# Sequence variants of a nanobody designed against a Rieske protein

The target was a Rieske (2Fe-2S) protein from a Cytophagales bacterium, possibly a single domain of the full protein. The site consisted mainly of strands and loops, with hydrophobic side chains interspersed among charged ones. All structures, and all gains and losses in binding, were computed rather than measured.

Target sequence: MHWIKLFVSEVEALQFFEKQKFFTLGVNDQKVCIARFGASFYGFKSRCPHAGVSLSEGYINDNLEVVCPLHGYRFSLLDGREVSGHNCHLPIYPIEIRSDGVFLGWY

Starting nanobody (VHH, 117 residues): EVQLVESGGGLVQPGGSLRLSCAASGGTDSTNLMGWFRQAPGKEREFVAAIVIGIGSPAYADSVKGRFTISADNSKNTAYLQMNSLKPEDTAVYYCAKQRYRQLADWGQGTLVTVSS

A model of the two together, with the target as the first chain:
Amino acid sequence: MHWIKLFVSEVEALQFFEKQKFFTLGVNDQKVCIARFGASFYGFKSRCPHAGVSLSEGYINDNLEVVCPLHGYRFSLLDGREVSGHNCHLPIYPIEIRSDGVFLGWY
Amino acid sequence: EVQLVESGGGLVQPGGSLRLSCAASGGTDSTNLMGWFRQAPGKEREFVAAIVIGIGSPAYADSVKGRFTISADNSKNTAYLQMNSLKPEDTAVYYCAKQRYRQLADWGQGTLVTVSS
């Protein structure tokens, strides 16, 4: 399990997401998006598993789902399941809020 | 794998209150993120609330803000959902879930909440 510090504090992270819907970075040849919902943060693969468009061009709805801008597929930020029954799955990257920062995890 | 045990569901009148509990045990392959979801008959499962165990960073669906409060007891690895001012529209099976580090969540079996006269 690998961890990278995204923000030096929870306050810095919240300030960033007041201005931006998504934070995107490269991790081990993969593009990963981070979004805020409520007082917490959620990491997921940027590339929509259905058609490959960037989910950073979509949005987060009130149901803790990222919505793909191309075909409107909805993926749970908890576990990556496509919620209407299509056979595709969005890779999720765990986020930890620690005393010394906000971290993204991967294998 | 984490095992999740939900409790506290039941029948309650409109305007009433219930407190749901979700105790997590076993496994170390899970993050500290726990959530509550619900599913009414014929409807899609929808998000209700989530909390980060240890930190206490709650999030709520708009439909329950101000009525529901999520909390946690870190020493018992348990999340709670205090449901006040219940409406018939809150009738559903309530599921607890815990995020894994490796993908997919662990889900409880669900506890039925019925809000009816």

Numbering runs sequentially along each chain and follows no antibody scheme. In the starting model, the binder's CDR2 lay against target F37, A39 and I97, its CDR3 reached from target L78 to both chain termini, and its framework supplied further contacts. Each step was compared with the parent sequence, meaning the best design up to that point.

Step 1. Introducing Y101→R gave a decline in predicted binding. In the parent, this CDR3 tyrosine rested against target M1, W3 and P94 and hydrogen-bonded to E96. Arginine could in principle pair with that glutamate, but it could not be placed reliably, which suggested that the ring's fit against the nonpolar patch mattered.

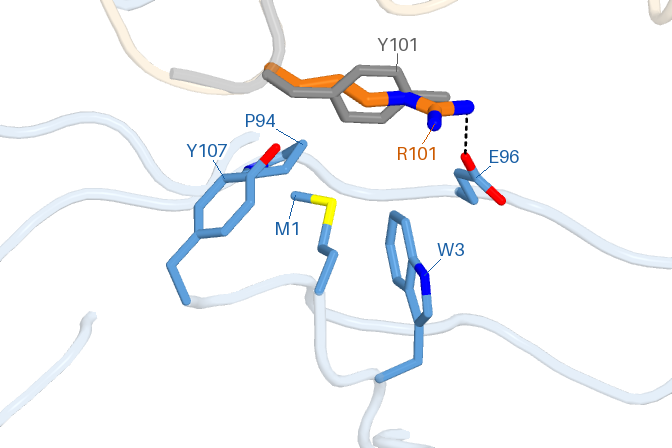
Y101→R beside target M1, W3, P94 and E96, with the old side chain in gray, the new one in orange and target residues in blue. Throughout, dashed lines are the polar contacts of just the one model drawn; some don't hold up in repeat predictions, and the text doesn't count them.

Step 2. For D29→F with Q99→R, the computed result was much weaker binding. Binder D29 in CDR1 had no steady target contact, whereas Q99 in CDR3 hydrogen-bonded to the backbone of target L78. The variant had no dependable pose. Loss of that bond was a plausible cause, although the mutations were not separated.

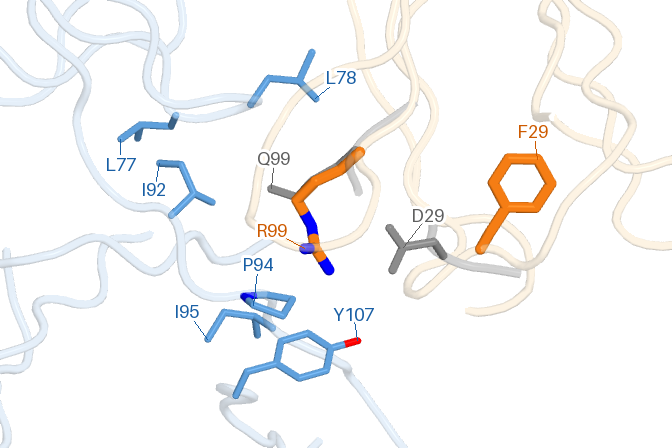
Q99→R and D29→F superimposed on the parent's pose, with target L77, L78, I92 and P94.

Step 3. The variant carrying I55→T and R102→S was expected to bind far less strongly. Binder I55 in CDR2 had contacted target I97, and R102 in CDR3 had lain against target Y107. Serine lacks arginine's reach along an aromatic ring, but the new geometry was uncertain and neither mutation could be singled out.

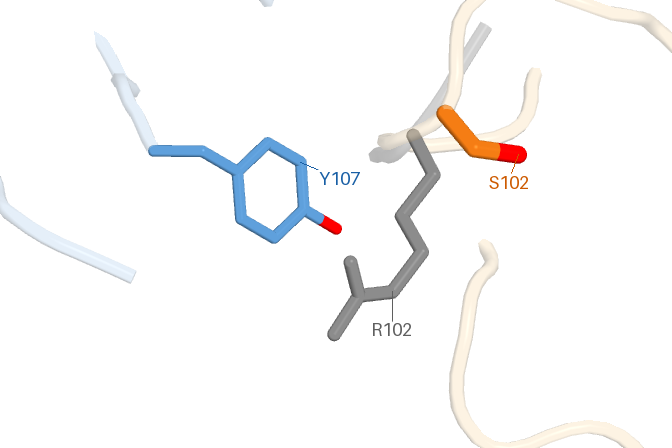
R102→S beside target Y107.

Step 4. The mutation examined here was Q99→I, and predicted binding worsened greatly. An isoleucine side chain cannot reproduce glutamine's hydrogen bond to the backbone of target L78. No reliable pose emerged, but this single change suggested that the position needed a polar group despite its hydrophobic surroundings.

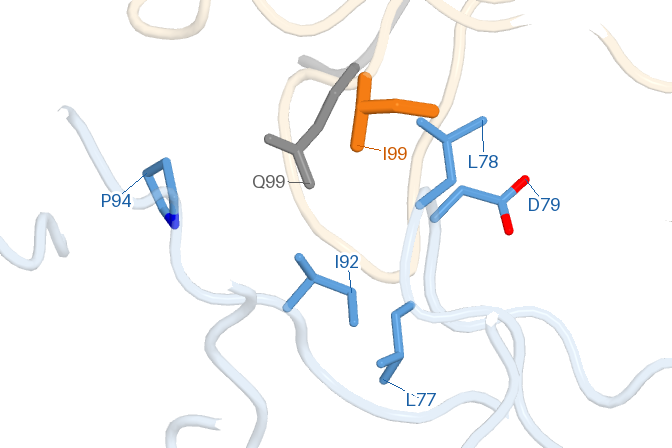
Q99→I superimposed on the parent's pose, with target L77, L78 and D79.

Step 5. The I55→L variant underperformed the parent sequence in modelled binding. Leucine kept the size and hydrophobicity of the isoleucine that had touched target I97, differing only in its branching. Shape may therefore have mattered, although the model was too uncertain for contacts to explain the loss.

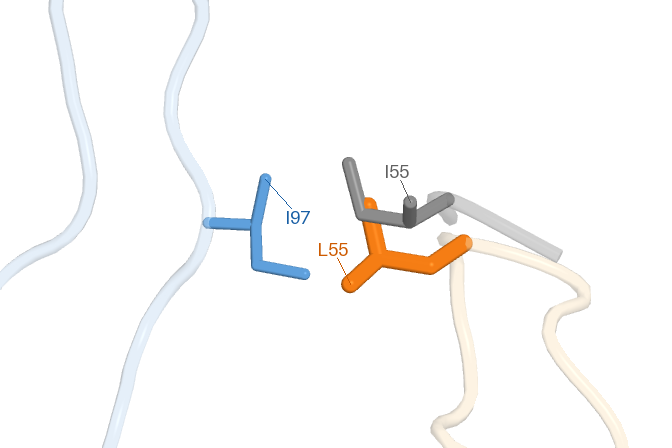
I55→L beside target I97.

Step 6. Introducing S57→P and P58→R into CDR2 produced a steep decline in predicted binding. Binder S57 had rested on target A39, and P58 had shared a backbone-to-backbone hydrogen bond with the same residue. Moving the conformationally restricted proline may have reshaped this segment, though the variant's placement remained unresolved.

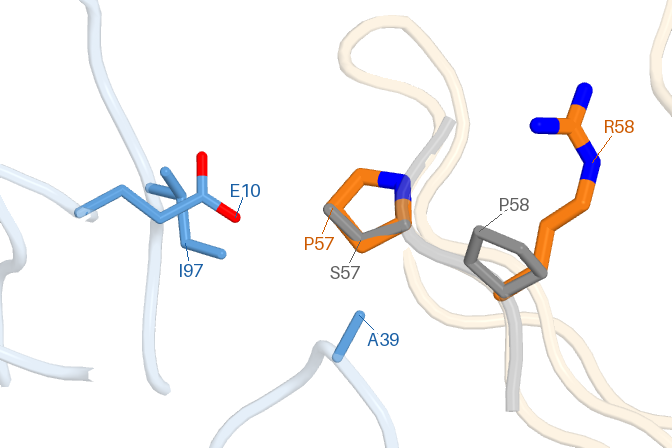
S57→P and P58→R near target E10, A39 and I97.

Step 7. Computation for R102→Y with L104→M gave much weaker binding. These CDR3 positions had contacted target Y107 and H89, respectively. The pair removed a positive charge and exchanged a branched side chain for a flexible one. Without a trustworthy pose, the contacts could not account for the result.

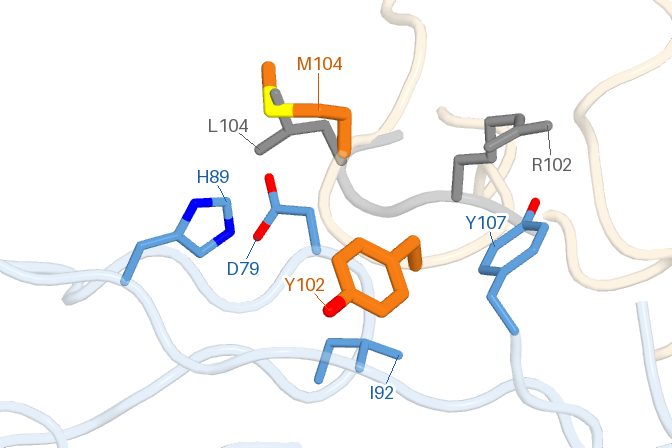
R102→Y and L104→M near target D79, H89, I92 and Y107.

Step 8. The variant combining I55→T and L104→K was predicted to bind far less strongly. Aliphatic side chains that had met target I97 and H89 both became more polar, and no replacement contacts could be assigned. Reduced nonpolar packing was a possible cause, but the share of each mutation was unknown.

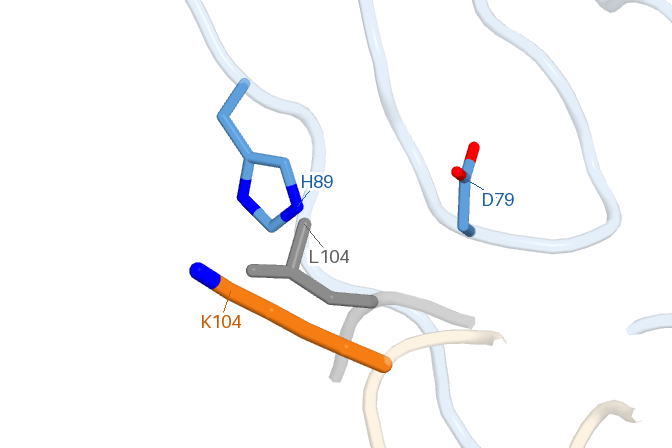
L104→K superimposed on the parent's pose, with target D79 and H89.

Step 9. This step concerned L104→F and A105→L, with which computed binding worsened sharply. Binder L104 had lain against target H89, and A105 against target L78 and D79. Both replacements were larger, so crowding at this end of CDR3 was a reasonable inference, although no settled pose confirmed it.

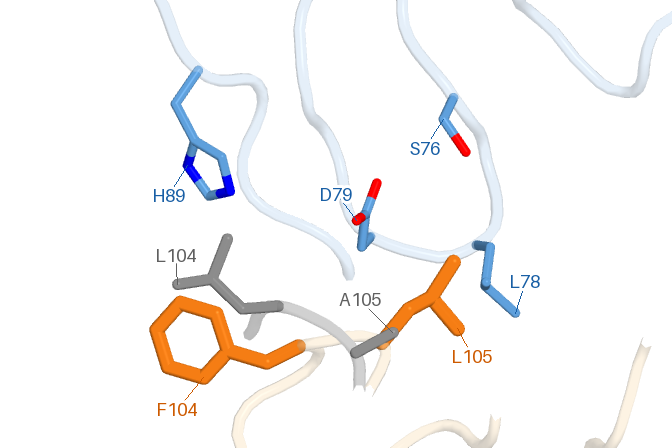
L104→F and A105→L superimposed on the parent's pose, with target S76, L78, D79 and H89.

Step 10. With Q99→Y and Q103→V, predicted binding fell far short of the parent sequence. Binder Q103 in CDR3 had no persistent target contact, while Q99 supplied the bond to the target L78 backbone. The variant could not be positioned with confidence. A bulky ring at 99 or a branched residue at 103 might each have disturbed the loop.

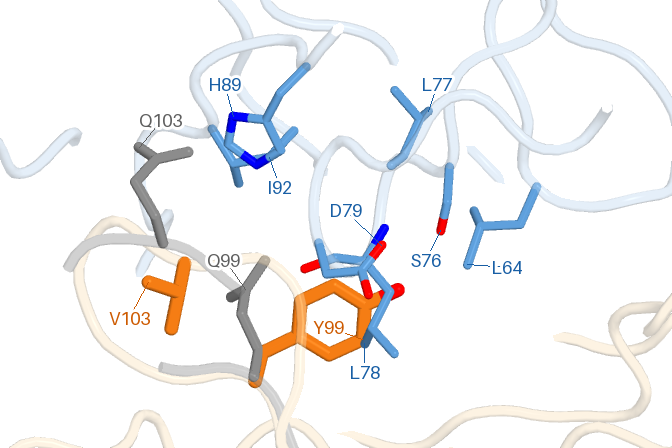
Q99→Y and Q103→V superimposed on the parent's pose, with target L77, L78, H89 and I92.

Step 11. Introducing D29→S with Q99→R led to a large decline in predicted binding, and the pose was again undetermined. Q99→R had now fared similarly alongside either a large or a small residue at binder position 29. Together with step 4, this pointed toward the loss of glutamine's hydrogen bond to target L78.

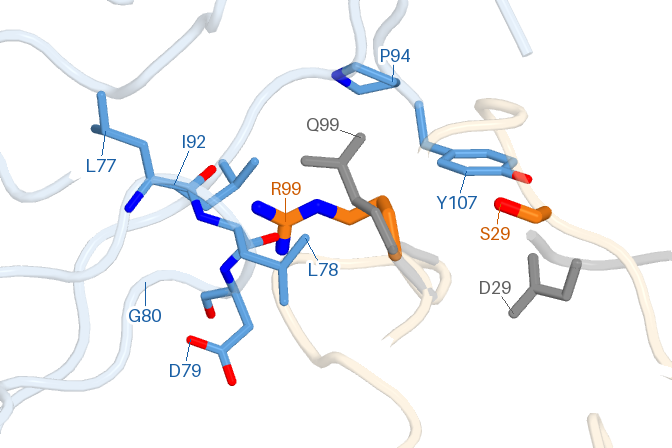
Q99→R and D29→S superimposed on the parent's pose, with target L77, L78, D79 and I92.

Step 12. For Y101→H with R102→Y, much weaker binding was computed. Histidine is smaller than tyrosine and might neither cover target M1, W3 and P94 nor reach E96. The arginine that had met target Y107 was also replaced, however, and the new contacts were unreliable.

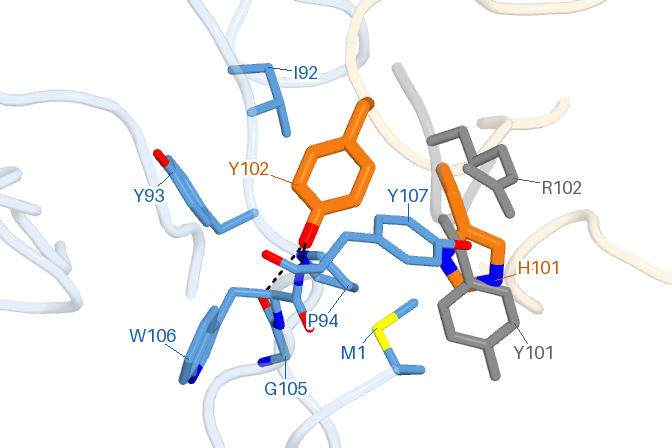
Y101→H and R102→Y near target M1, P94, W106 and Y107.

Step 13. The variant carrying V52→E and Q103→G was expected to bind more strongly. In CDR2, V52 had only grazed target S40, whereas E52 also brushed I95 and I97. In CDR3, G103 came lightly against target L78, D79, G80, H89 and I92, where glutamine had made no steady contact. Glutamate's longer reach or glycine's small size and flexibility may have helped. Both mutations were carried forward in the new parent sequence.

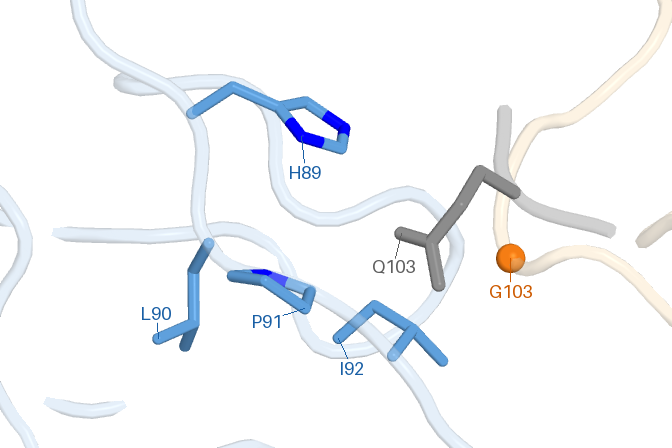
Q103→G near target H89, L90, P91 and I92.

Step 14. The mutations considered next were Y101→F and R102→Y, and modelled binding worsened greatly. Phenylalanine kept the ring but lacked the hydroxyl for bonding to target E96, and no credible pose was obtained. R102→Y, facing target Y107, had also featured in steps 7 and 12, so the loss could not be assigned to the hydroxyl alone.

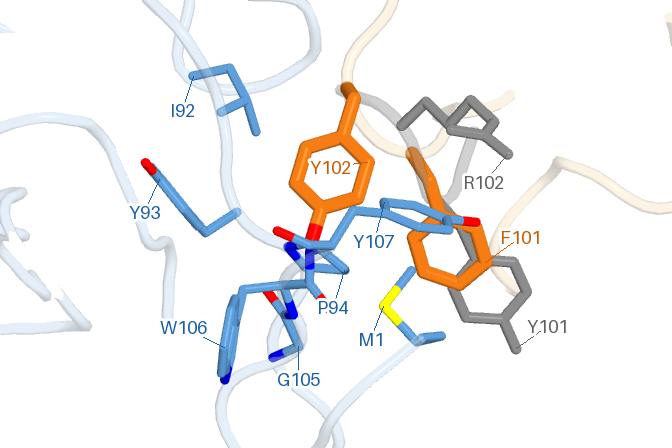
Y101→F and R102→Y superimposed on the parent's pose, with target M1, P94, W106 and Y107.

Step 15. The I55→S variant far outperformed the parent sequence in predicted binding. Serine still contacted target I97, and the added bonds appeared elsewhere. Binder S57 hydrogen-bonded to target E10, binder Q99 bonded to the backbone of target L77, and binder P58 recovered the backbone bond to target A39 seen in the starting model. A smaller residue may have let the binder seat more closely. Threonine had accompanied losses here, but only with other mutations and in the earlier parent. S55 was retained.

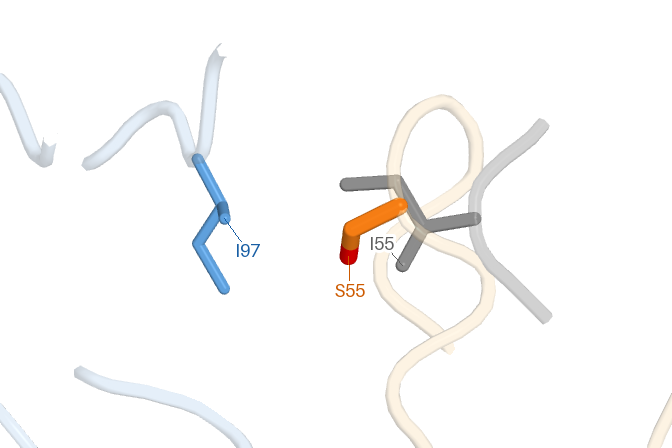
I55→S beside target I97.

Step 16. Introducing L104→V caused a large decline in predicted binding. In the parent, binder L104 lay against target H89 and shared a backbone hydrogen bond with target D79. Valine lost both interactions and only skimmed D79, probably because its shorter side chain, branched next to the backbone, fitted poorly. Leucine was kept.

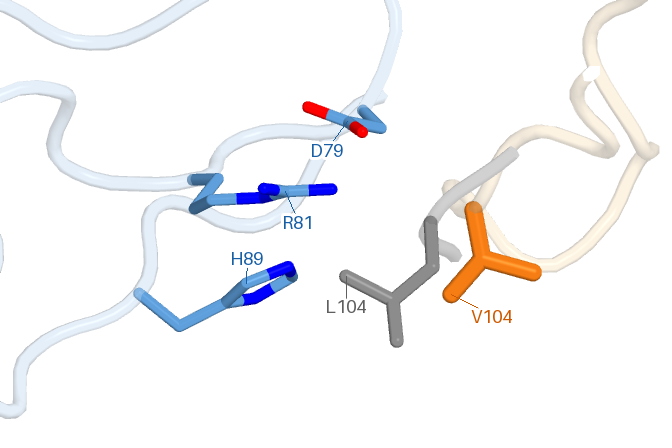
L104→V near target D79, R81 and H89.

The best design overall came from step 15 and carried V52→E, I55→S and Q103→G. Its interface was modelled with confidence, and its predicted binding was far better than that of the starting nanobody.

Final sequence: EVQLVESGGGLVQPGGSLRLSCAASGGTDSTNLMGWFRQAPGKEREFVAAIEIGSGSPAYADSVKGRFTISADNSKNTAYLQMNSLKPEDTAVYYCAKQRYRGLADWGQGTLVTVSS

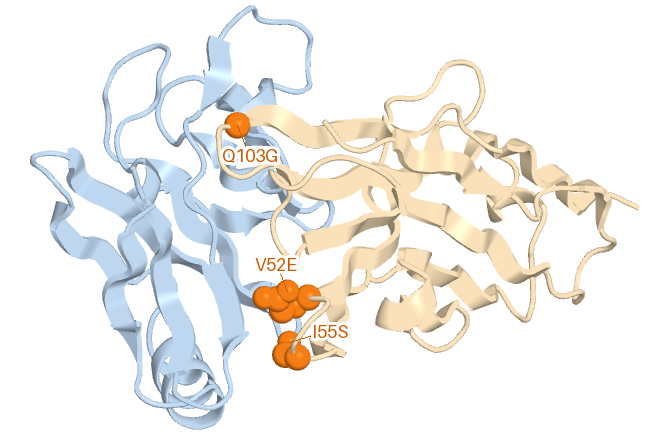
The final complex, with the target in pale blue, the binder in pale orange and the side chains that differ from the start as orange spheres.

Taken together, the predictions favored a binder that enclosed target L78 with nonpolar side chains (binder L33, F37, A105 and W107). In the framework, binder F47 covered target F37, N63 and L64, and binder E44 formed a salt bridge with target R74, although framework positions were never varied. In CDR3, the predictions favored glutamine at 99 for bonding to the target backbone, tyrosine at 101 for its ring and hydroxyl, and leucine at 104 against target H89. Support for R102 and a small residue at 105 came only from paired mutations, as did that for E52 and G103. In CDR2, the preferred arrangement was a small serine at 55, with S57 and P58 left to bond to target E10 and A39.

The predictions disfavored replacing binder Q99, Y101 or L104, placing leucine at 55, shifting the CDR2 proline, and enlarging 104 and 105 together. This target appeared to reward close fit and hydrogen bonds to its backbone more than added hydrophobic bulk.